Client: The target is a DUF5983 family protein from Enterobacteriaceae, possibly just one domain of it: MTCRFITPMLKCSLEHITKKDNDLLAMLCQSECESEWIYESEFGYIIDVDAVRYPVLMLKKHGLSREARWLIQYAIKQANISMIHVTQWGDRQEGIPTFDW

The starting antibody Fv, numbered sequentially along each chain, is: VH: EVQLVQSGAEVKKPGESLKISCKGSGYSFTSYYIGWVRQMPGEGLEWLGIIYPGDSETKYSPSFQGQVTISVDKSINTAYLHWSSLKASDTAMYFCARYNTSITKRGYERKGYDPWGQGTLVTVSS VL: EIQMTQSPSTLSASVGDRVTITCRASQSVVFYLAWYQQKPGKAPKLLIYKASNLQSGVPSRFSASGSGTEFTLTISGLQPDDFATYYCQQDWLFPFAFGQGTKVEIK

Computed backbone of the complex, before any changes:
Amino acid sequence: MTCRFITPMLKCSLEHITKKDNDLLAMLCQSECESEWIYESEFGYIIDVDAVRYPVLMLKKHGLSREARWLIQYAIKQANISMIHVTQWGDRQEGIPTFDW
Amino acid sequence: EVQLVQSGAEVKKPGESLKISCKGSGYSFTSYYIGWVRQMPGEGLEWLGIIYPGDSETKYSPSFQGQVTISVDKSINTAYLHWSSLKASDTAMYFCARYNTSITKRGYERKGYDPWGQGTLVTVSS
Amino acid sequence: EIQMTQSPSTLSASVGDRVTITCRASQSVVFYLAWYQQKPGKAPKLLIYKASNLQSGVPSRFSASGSGTEFTLTISGLQPDDFATYYCQQDWLFPFAFGQGTKVEIK
Repeated sequence: MTCRFITPMLKCSLEHITKKDNDLLAMLCQSECESEWIYESEFGYIIDVDAVRYPVLMLKKHGLSREARWLIQYAIKQANISMIHVTQWGDRQEGIPTFDW
Repeated sequence: EVQLVQSGAEVKKPGESLKISCKGSGYSFTSYYIGWVRQMPGEGLEWLGIIYPGDSETKYSPSFQGQVTISVDKSINTAYLHWSSLKASDTAMYFCARYNTSITKRGYERKGYDPWGQGTLVTVSS
Repeated sequence: EIQMTQSPSTLSASVGDRVTITCRASQSVVFYLAWYQQKPGKAPKLLIYKASNLQSGVPSRFSASGSGTEFTLTISGLQPDDFATYYCQQDWLFPFAFGQGTKVEIK
């Protein structure tokens, strides 16, 4: 028996988003206003980019930073991923900016 | 009943090694984080670090990084705090505690440290 | 690192009083704050998680509120069992951090 409908997930460090992004994502996880595709993980967030038609535009409307939106857009285009997990347990991705907070 | 039972009090000299233990029972040991907290005599609580027993991933307070090692032996449901060379300034009460998360529709909810072990008093003197 | 500061450091009160303890964070912890009670020679006991949620088995005279950088714990109708030291703790970002504690003493 072979599993079907498998898609890749990017897991990376929370340090790739700004502190404002982190605070925003925490609040969005408590909201049902066009944010049910953003989940709180253990010490991080999972974003299901296939759940909405224009995920990066929707994140812009929510106020996510240009830097965080670039990371998500890059992951979608280069890795053809459907889910992104940013977490305090995640590894830094080489060549992607980090932020001190 | 969910319990954390710590090893007994220790009296040591500077330079000696020590490993104190925290044994969990009444729950799935590998499914919950274990934290360590120090309390120096007459002082407040200090967070030392946390471990996930399922994969041994560990985070330390920067103040204690390199001074102690947190580990687990999941075959006997036990977490450890280990010094390779004790100092007089390590004299303190040491607590372990289970950090709780629970599953919700939106992922996980953080529920704080519960339960706590009874504490292990470590005395380091010449 | 996030620093947690409690006020007051010591509080004298009588049975029946309403007491309030304040906890301030050096940066926003959103609502990821817990409150603990500790009596001499004993392990801490969880009272409040996620800023305002009362832990099972904790009396309803305990309540808490706040978000961002400022949080309060309130005891309405202080009882003899409530004379203890109280700690706030942020569980937002590693490394986690405790406040320095507030000792509640009998007047």

Where does it sit?

Consultant: It covers the target's helical residues from K19 to Q30, the I38–S41 strand, and loop residues including E42, F43, Q88 and W89. All structures and outcomes here are computed by structure prediction, not measured in an assay. Each trial is compared with the parent sequence, the best design so far.

Client: The first trial combines heavy-chain Y33H and K59E with light-chain S28N. Y33 hydrogen-bonds to target E42 and rests against F43 and W89, K59 contacts W89 and the Q88 backbone, and S28 grazes K19 and D23. Would these disrupt binding?

Consultant: Yes, predicted binding is severely disrupted, with no reliable placement on the target. Shrinking the ring and reversing the charge beside target W89 could both hurt, but their effects cannot be separated.

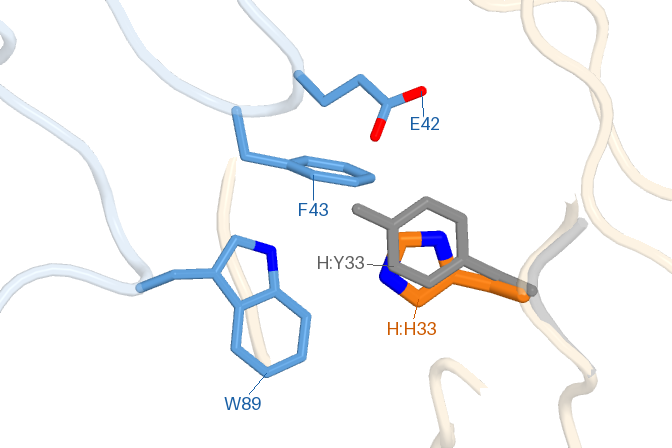
Heavy-chain Y33H, overlaid on the parent's pose near target E42, F43 and W89, with the old side chain gray, the new one orange and target residues blue. Dashes in these pictures mark polar contacts in a single prediction; a bond that most other predictions lack is treated as absent in the text.

Client: Light-chain F31, in CDR-L1, lies against target M27 and Q30. Does F31M strengthen or weaken the complex?

Consultant: It weakens the modelled complex. Methionine only brushes target Q30, and heavy-chain R106 loses some contacts. A flat ring probably covers this helical surface better than a flexible chain.

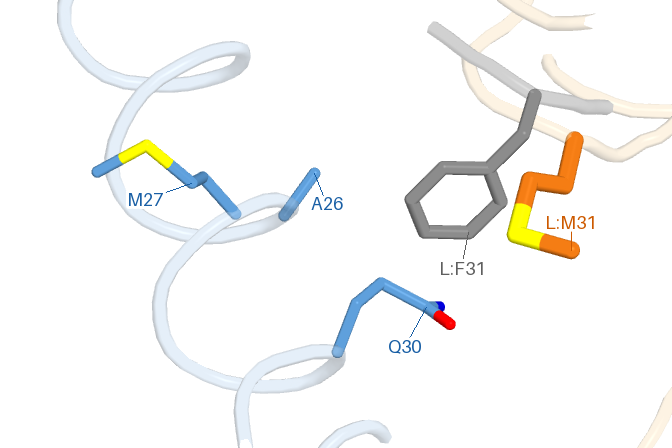
Light-chain F31M with target A26, M27 and Q30.

Client: Take heavy-chain Y108E with light-chain Y32N and F94L. Y108 pairs with target E40 backbone to backbone and touches S41 and E42, Y32 hydrogen-bonds to E40, and F94 contacts F43, Q88 and W89. Enhancing, neutral or detrimental?

Consultant: Detrimental, by prediction. The backbone pairing survives, but light-chain N32 makes no lasting contact, L94 stops packing against target Q88, and heavy-chain Y33 loses target E42. Smaller side chains and an added acid near target glutamates may all contribute.

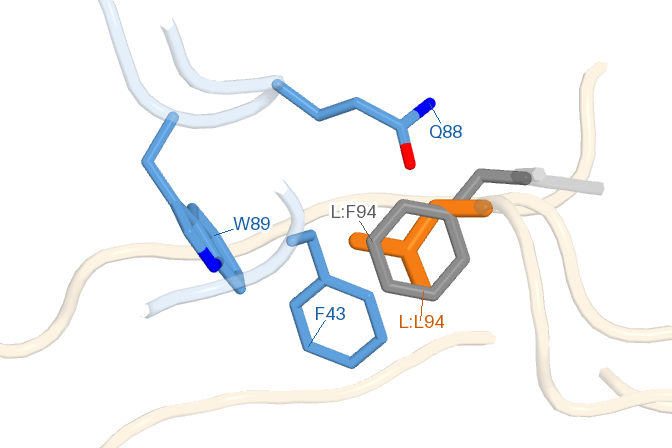
Light-chain F94L with target F43, Q88 and W89.

Client: What is the expected effect of heavy-chain Y108F alone, where the tyrosine lies along target S41 and E42?

Consultant: Essentially none is expected. Phenylalanine keeps that packing and the backbone bond to target E40, so the hydroxyl appears dispensable.

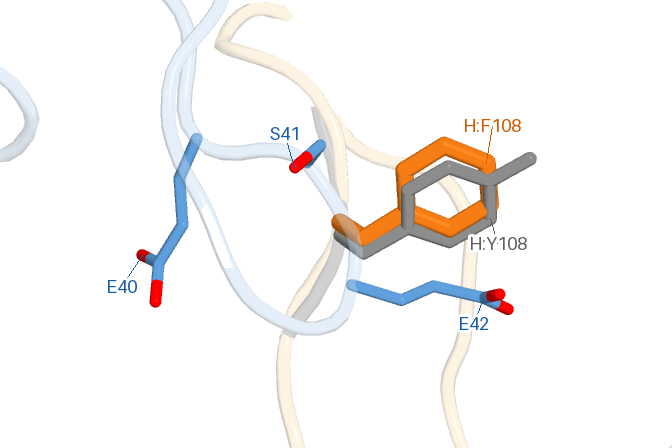
Heavy-chain Y108F with target E40, S41 and E42.

Client: Next come heavy-chain T58M and K59T with light-chain S28Q. T58 skims target W89, K59 contacts W89 and Q88, and S28 is at the fringe of K19 and D23. Is binding likely to be kept, gained or lost?

Consultant: Lost, by a wide predicted margin, with no credible pose. Threonine may be too short to reach the target Q88 backbone. However, both trials replacing heavy-chain K59 also change light-chain S28, so the cause stays open.

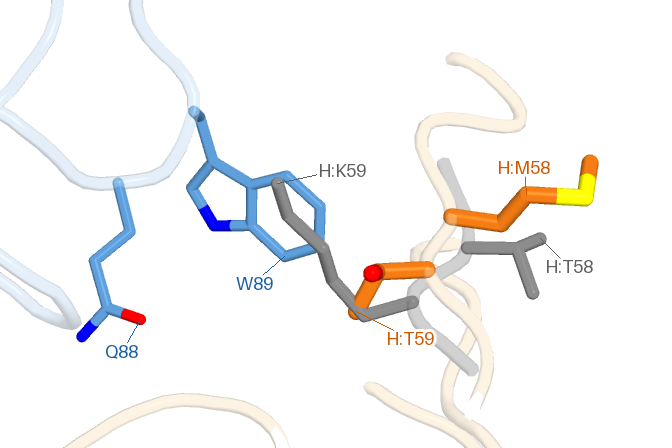
Heavy-chain K59T and T58M with target Q88 and W89.

Client: Would heavy-chain G107R and R110I with light-chain Y32F disrupt binding? All three original residues meet target E40: G107 faintly, Y32 by a hydrogen bond, and R110 by a salt bridge while also touching F43.

Consultant: Yes, drastically in the prediction, which finds no dependable arrangement. Target E40 loses its polar side-chain partners, and replacing glycine may also strain CDR-H3.

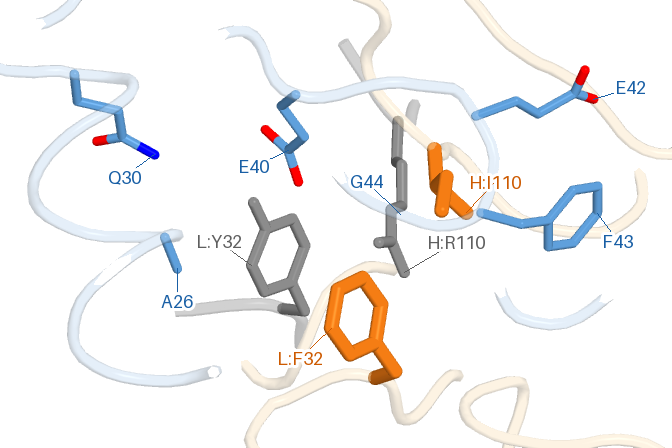
Heavy-chain R110I and light-chain Y32F with target residues including E40, E42 and F43.

Client: Heavy-chain R106 hydrogen-bonds to the target backbone at L28, C29, S31, S35 and I38, and pairs its own backbone with E40. Does R106E, with light-chain S28A at the helix edge and Y32R at target E40, strengthen or weaken the complex?

Consultant: It greatly weakens the predicted complex, leaving the pose uncertain. Glutamate cannot donate hydrogen bonds to backbone carbonyls as arginine does, a plausible cause, though the other mutations may contribute.

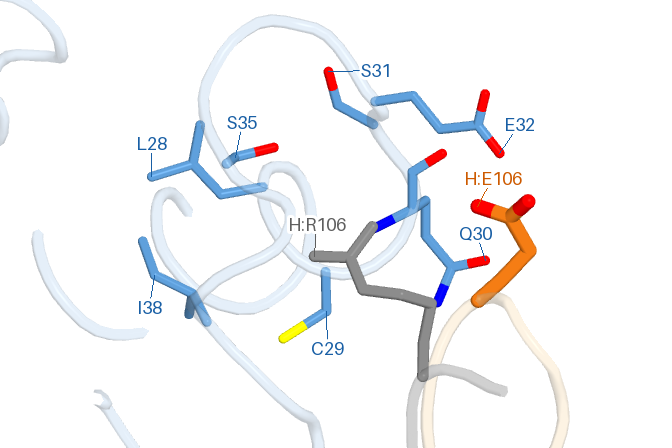
Heavy-chain R106E, overlaid on the parent's pose near target L28, C29, S31, S35 and I38.

Client: How would you classify heavy-chain R106N alone, at that same pocket of target backbone?

Consultant: Detrimental to predicted affinity. Asparagine merely grazes target Q30 and E40, and heavy-chain Y108 and R110 lose their bonds to E40. New contacts with target K11 and W101 suggest the antibody shifts. Arginine's long reach and spread of hydrogen-bond donors seem to anchor the loop.

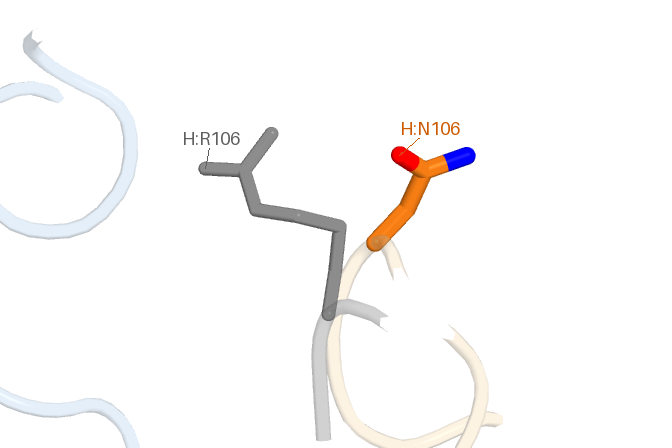
Heavy-chain R106N, with the parent overlaid on the new pose and no target residue near enough to draw.

Client: What should I expect from heavy-chain R110L with light-chain K50R and F96L? R110 forms a salt bridge with target E40, K50 hydrogen-bonds to Q30, and both R110 and F96 touch F43.

Consultant: Little change in binding is expected. Heavy-chain L110 still leans on target F43, while light-chain L96 hardly reaches it. Light-chain R50 takes over the salt bridge to target E40, which suggests either chain can supply that charge.

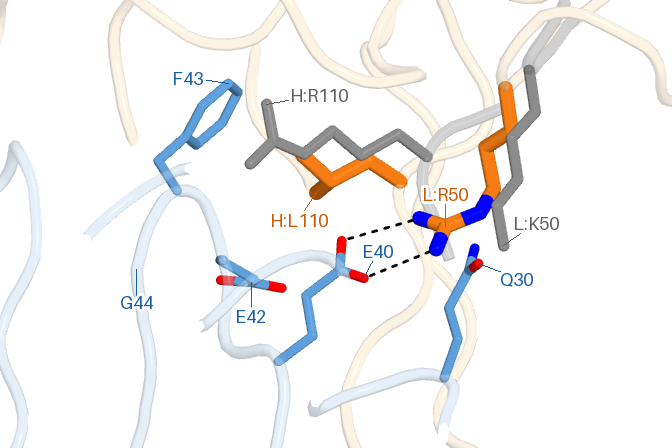
Heavy-chain R110L and light-chain K50R with target residues including Q30, E40 and F43.

Client: Does heavy-chain Y108D keep, gain or lose binding, replacing the ring beside target S41 and E42?

Consultant: It is predicted to lose a great deal, and no trustworthy pose emerges. Aspartate removes the ring's packing and puts negative charge near target E40 and E42. Repulsion would also fit the earlier trial containing glutamate here.

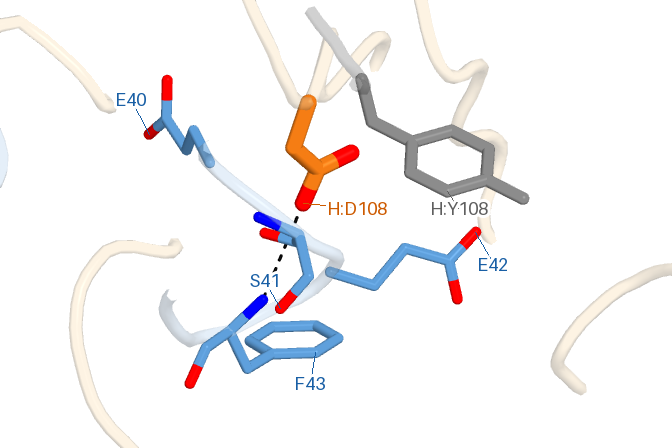
Heavy-chain Y108D with target E40, S41, E42 and F43.

Client: Would heavy-chain Y99I and R110L with light-chain L93V disrupt binding? Y99 and R110 flank target F43, R110 also bridges to E40, and L93 touches W101.

Consultant: Yes, computed binding falls sharply, without a settled pose. This time heavy-chain R110L lacks light-chain R50 to replace its salt bridge, and a ring beside target F43 goes too. Either might matter.

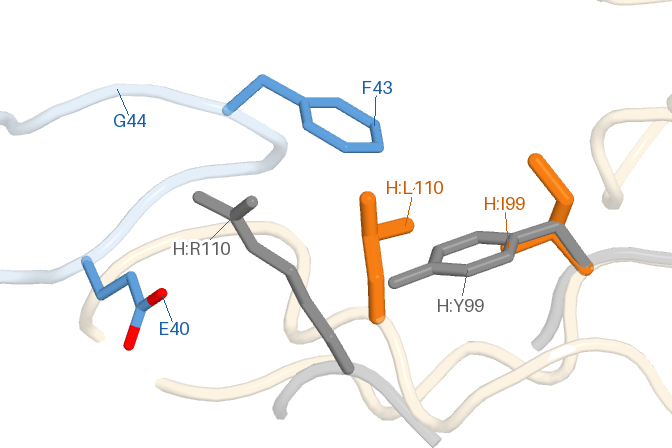
Heavy-chain R110L and Y99I, overlaid on the parent's pose near target E40, F43 and G44.

Client: Consider heavy-chain G54A, E57Q and Y108R. G54 has no regular target contact, E57 rests on W89, and Y108 runs along E40 to E42. Stronger or weaker?

Consultant: Stronger in the model, and this becomes the parent sequence. Heavy-chain R108 keeps the backbone pairing and adds a salt bridge to target E42. Heavy-chain Q57 stays on target W89, and A54 remains out of contact. Charge complementarity fits the other results at 108, although this trial does not isolate it.

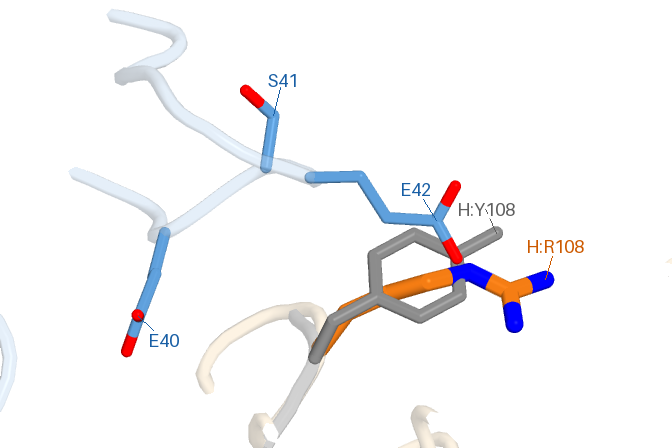
Heavy-chain Y108R with target E40, S41 and E42.

Client: In this parent, heavy-chain Y99 sits against target F43. Is Y99R enhancing, neutral or detrimental?

Consultant: The prediction is detrimental. Arginine still touches target F43 and forms a salt bridge with E42, but heavy-chain Y33 loses its bond to E42, and R110 loses its bridge to E40 and packing with F43. Another positive charge apparently displaces existing partners.

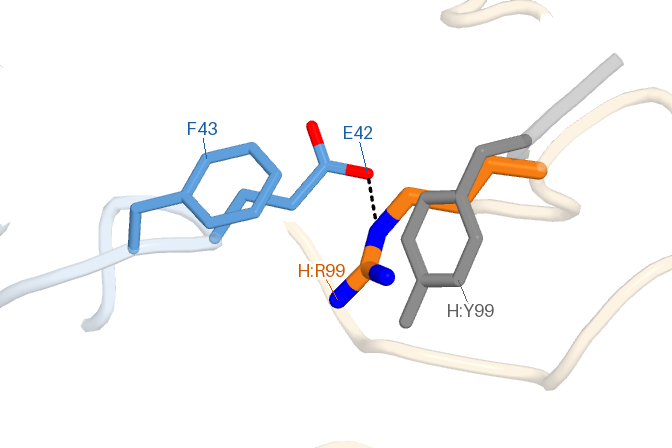
Heavy-chain Y99R with target E42 and F43.

Client: Heavy-chain T101 hydrogen-bonds to and nestles against target E42. What is the expected effect of T101N?

Consultant: Binding is expected to diminish greatly. Asparagine scarcely contacts target E42, heavy-chain K105 loses a salt bridge to target E32, and R106 loses its bonds to target L28 and C29. Threonine's compact, branched shape may help position the whole loop.

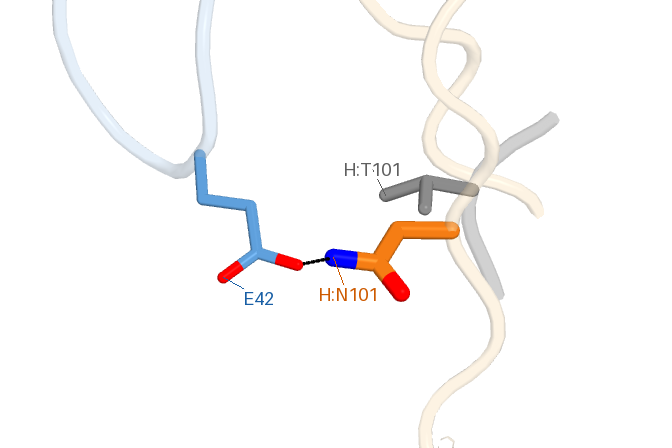
Heavy-chain T101N with target E42.

Client: Now heavy-chain T58F with light-chain W92S and F96V. T58 skims target W89, W92 covers N22 and A26 with a backbone bond to Q88, and F96 touches F43. Keep, gain or lose?

Consultant: A gain is predicted, so all three mutations enter the parent sequence. Light-chain S92 keeps the backbone bond, and light-chain F31 and Y32 now reach target A26, perhaps because removing tryptophan lets the helix settle closer. Yet heavy-chain F58 only skims target W89, light-chain V96 loses target F43, and heavy-chain Y33 loses its bond to target E42. The contacts explain this gain only partly.

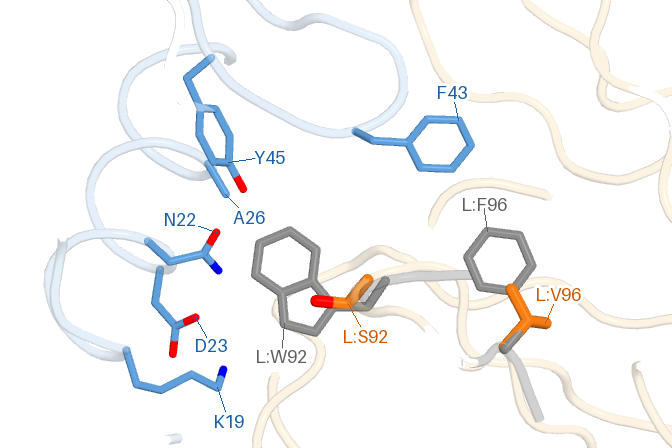
Light-chain W92S and F96V with target residues including N22, A26 and F43.

Client: Light-chain V96 has no stable target contact. Would the reversion V96F disrupt binding?

Consultant: No, it enhances predicted binding and is carried forward. The ring meets target F43 again, and heavy-chain Y33 and T101 regain hydrogen bonds to target E42. Filling this space probably steadies the target loop, so the previous gain likely came despite the valine.

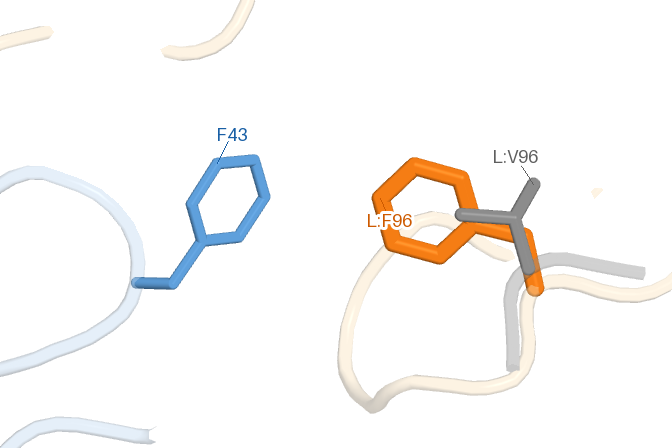
Light-chain V96F with target F43.

Client: Do heavy-chain F58T, R106G and R108Y strengthen or weaken the complex? F58 grazes target W89, R106 fills the backbone pocket, and R108 bridges to E42.

Consultant: They weaken it in the prediction. Heavy-chain G106 and Y108 still pair with the target E40 backbone, but the pocket bonds and salt bridge disappear. Backbone pairing seems unable to compensate, though no mutation is isolated.

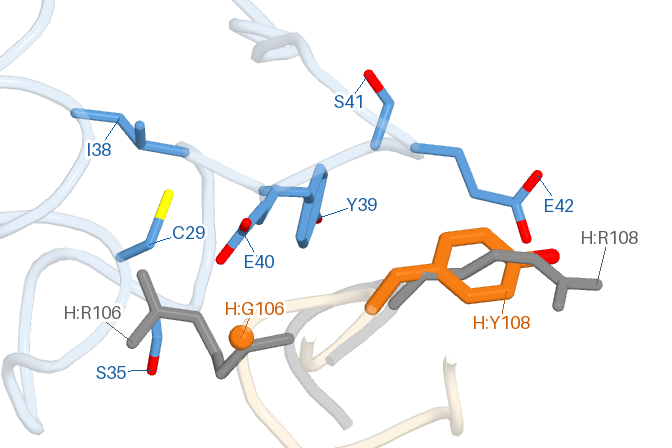
Heavy-chain R106G and R108Y with target residues including C29, S35, I38, E40 and E42.

Client: Which design is best overall?

Consultant: The one carrying heavy-chain G54A, E57Q, T58F and Y108R with light-chain W92S. It is predicted to bind far better than the start, with a confidently modelled interface: VH: EVQLVQSGAEVKKPGESLKISCKGSGYSFTSYYIGWVRQMPGEGLEWLGIIYPADSQFKYSPSFQGQVTISVDKSINTAYLHWSSLKASDTAMYFCARYNTSITKRGRERKGYDPWGQGTLVTVSS VL: EIQMTQSPSTLSASVGDRVTITCRASQSVVFYLAWYQQKPGKAPKLLIYKASNLQSGVPSRFSASGSGTEFTLTISGLQPDDFATYYCQQDSLFPFAFGQGTKVEIK

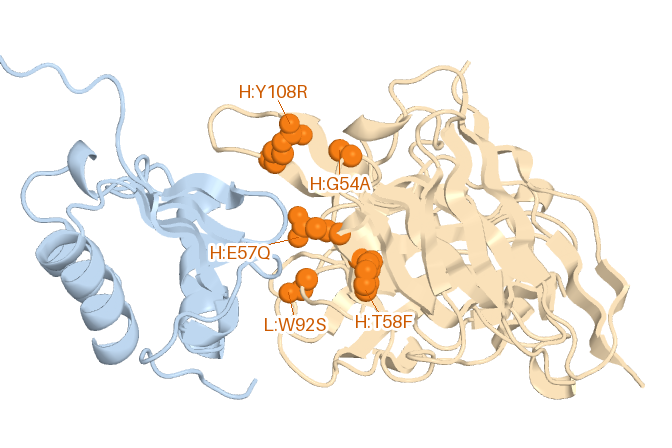
The final complex, with the target pale blue, the binder pale orange and changed side chains as orange spheres.

Client: What does this target want from a binder?

Consultant: The predictions favor a CDR-H3 that pairs with the target backbone at E40, anchored by arginine at heavy-chain 106. Target E40 and E42 suit well-placed polar partners: threonine at heavy-chain 101, arginine at 108, and arginine at 110 or possibly light-chain 50.

They also favor aromatic rings around target F43 and W89, most clearly at heavy-chain 99 and light-chain 96, with less direct support for heavy-chain Y33 and light-chain F94. Against the helix, phenylalanine suits light-chain 31, while a small serine can serve at 92.

They disfavor acids at heavy-chain 108, shorter side chains at 106, asparagine at 101, and an extra arginine at 99, where a new salt bridge comes at the expense of existing contacts.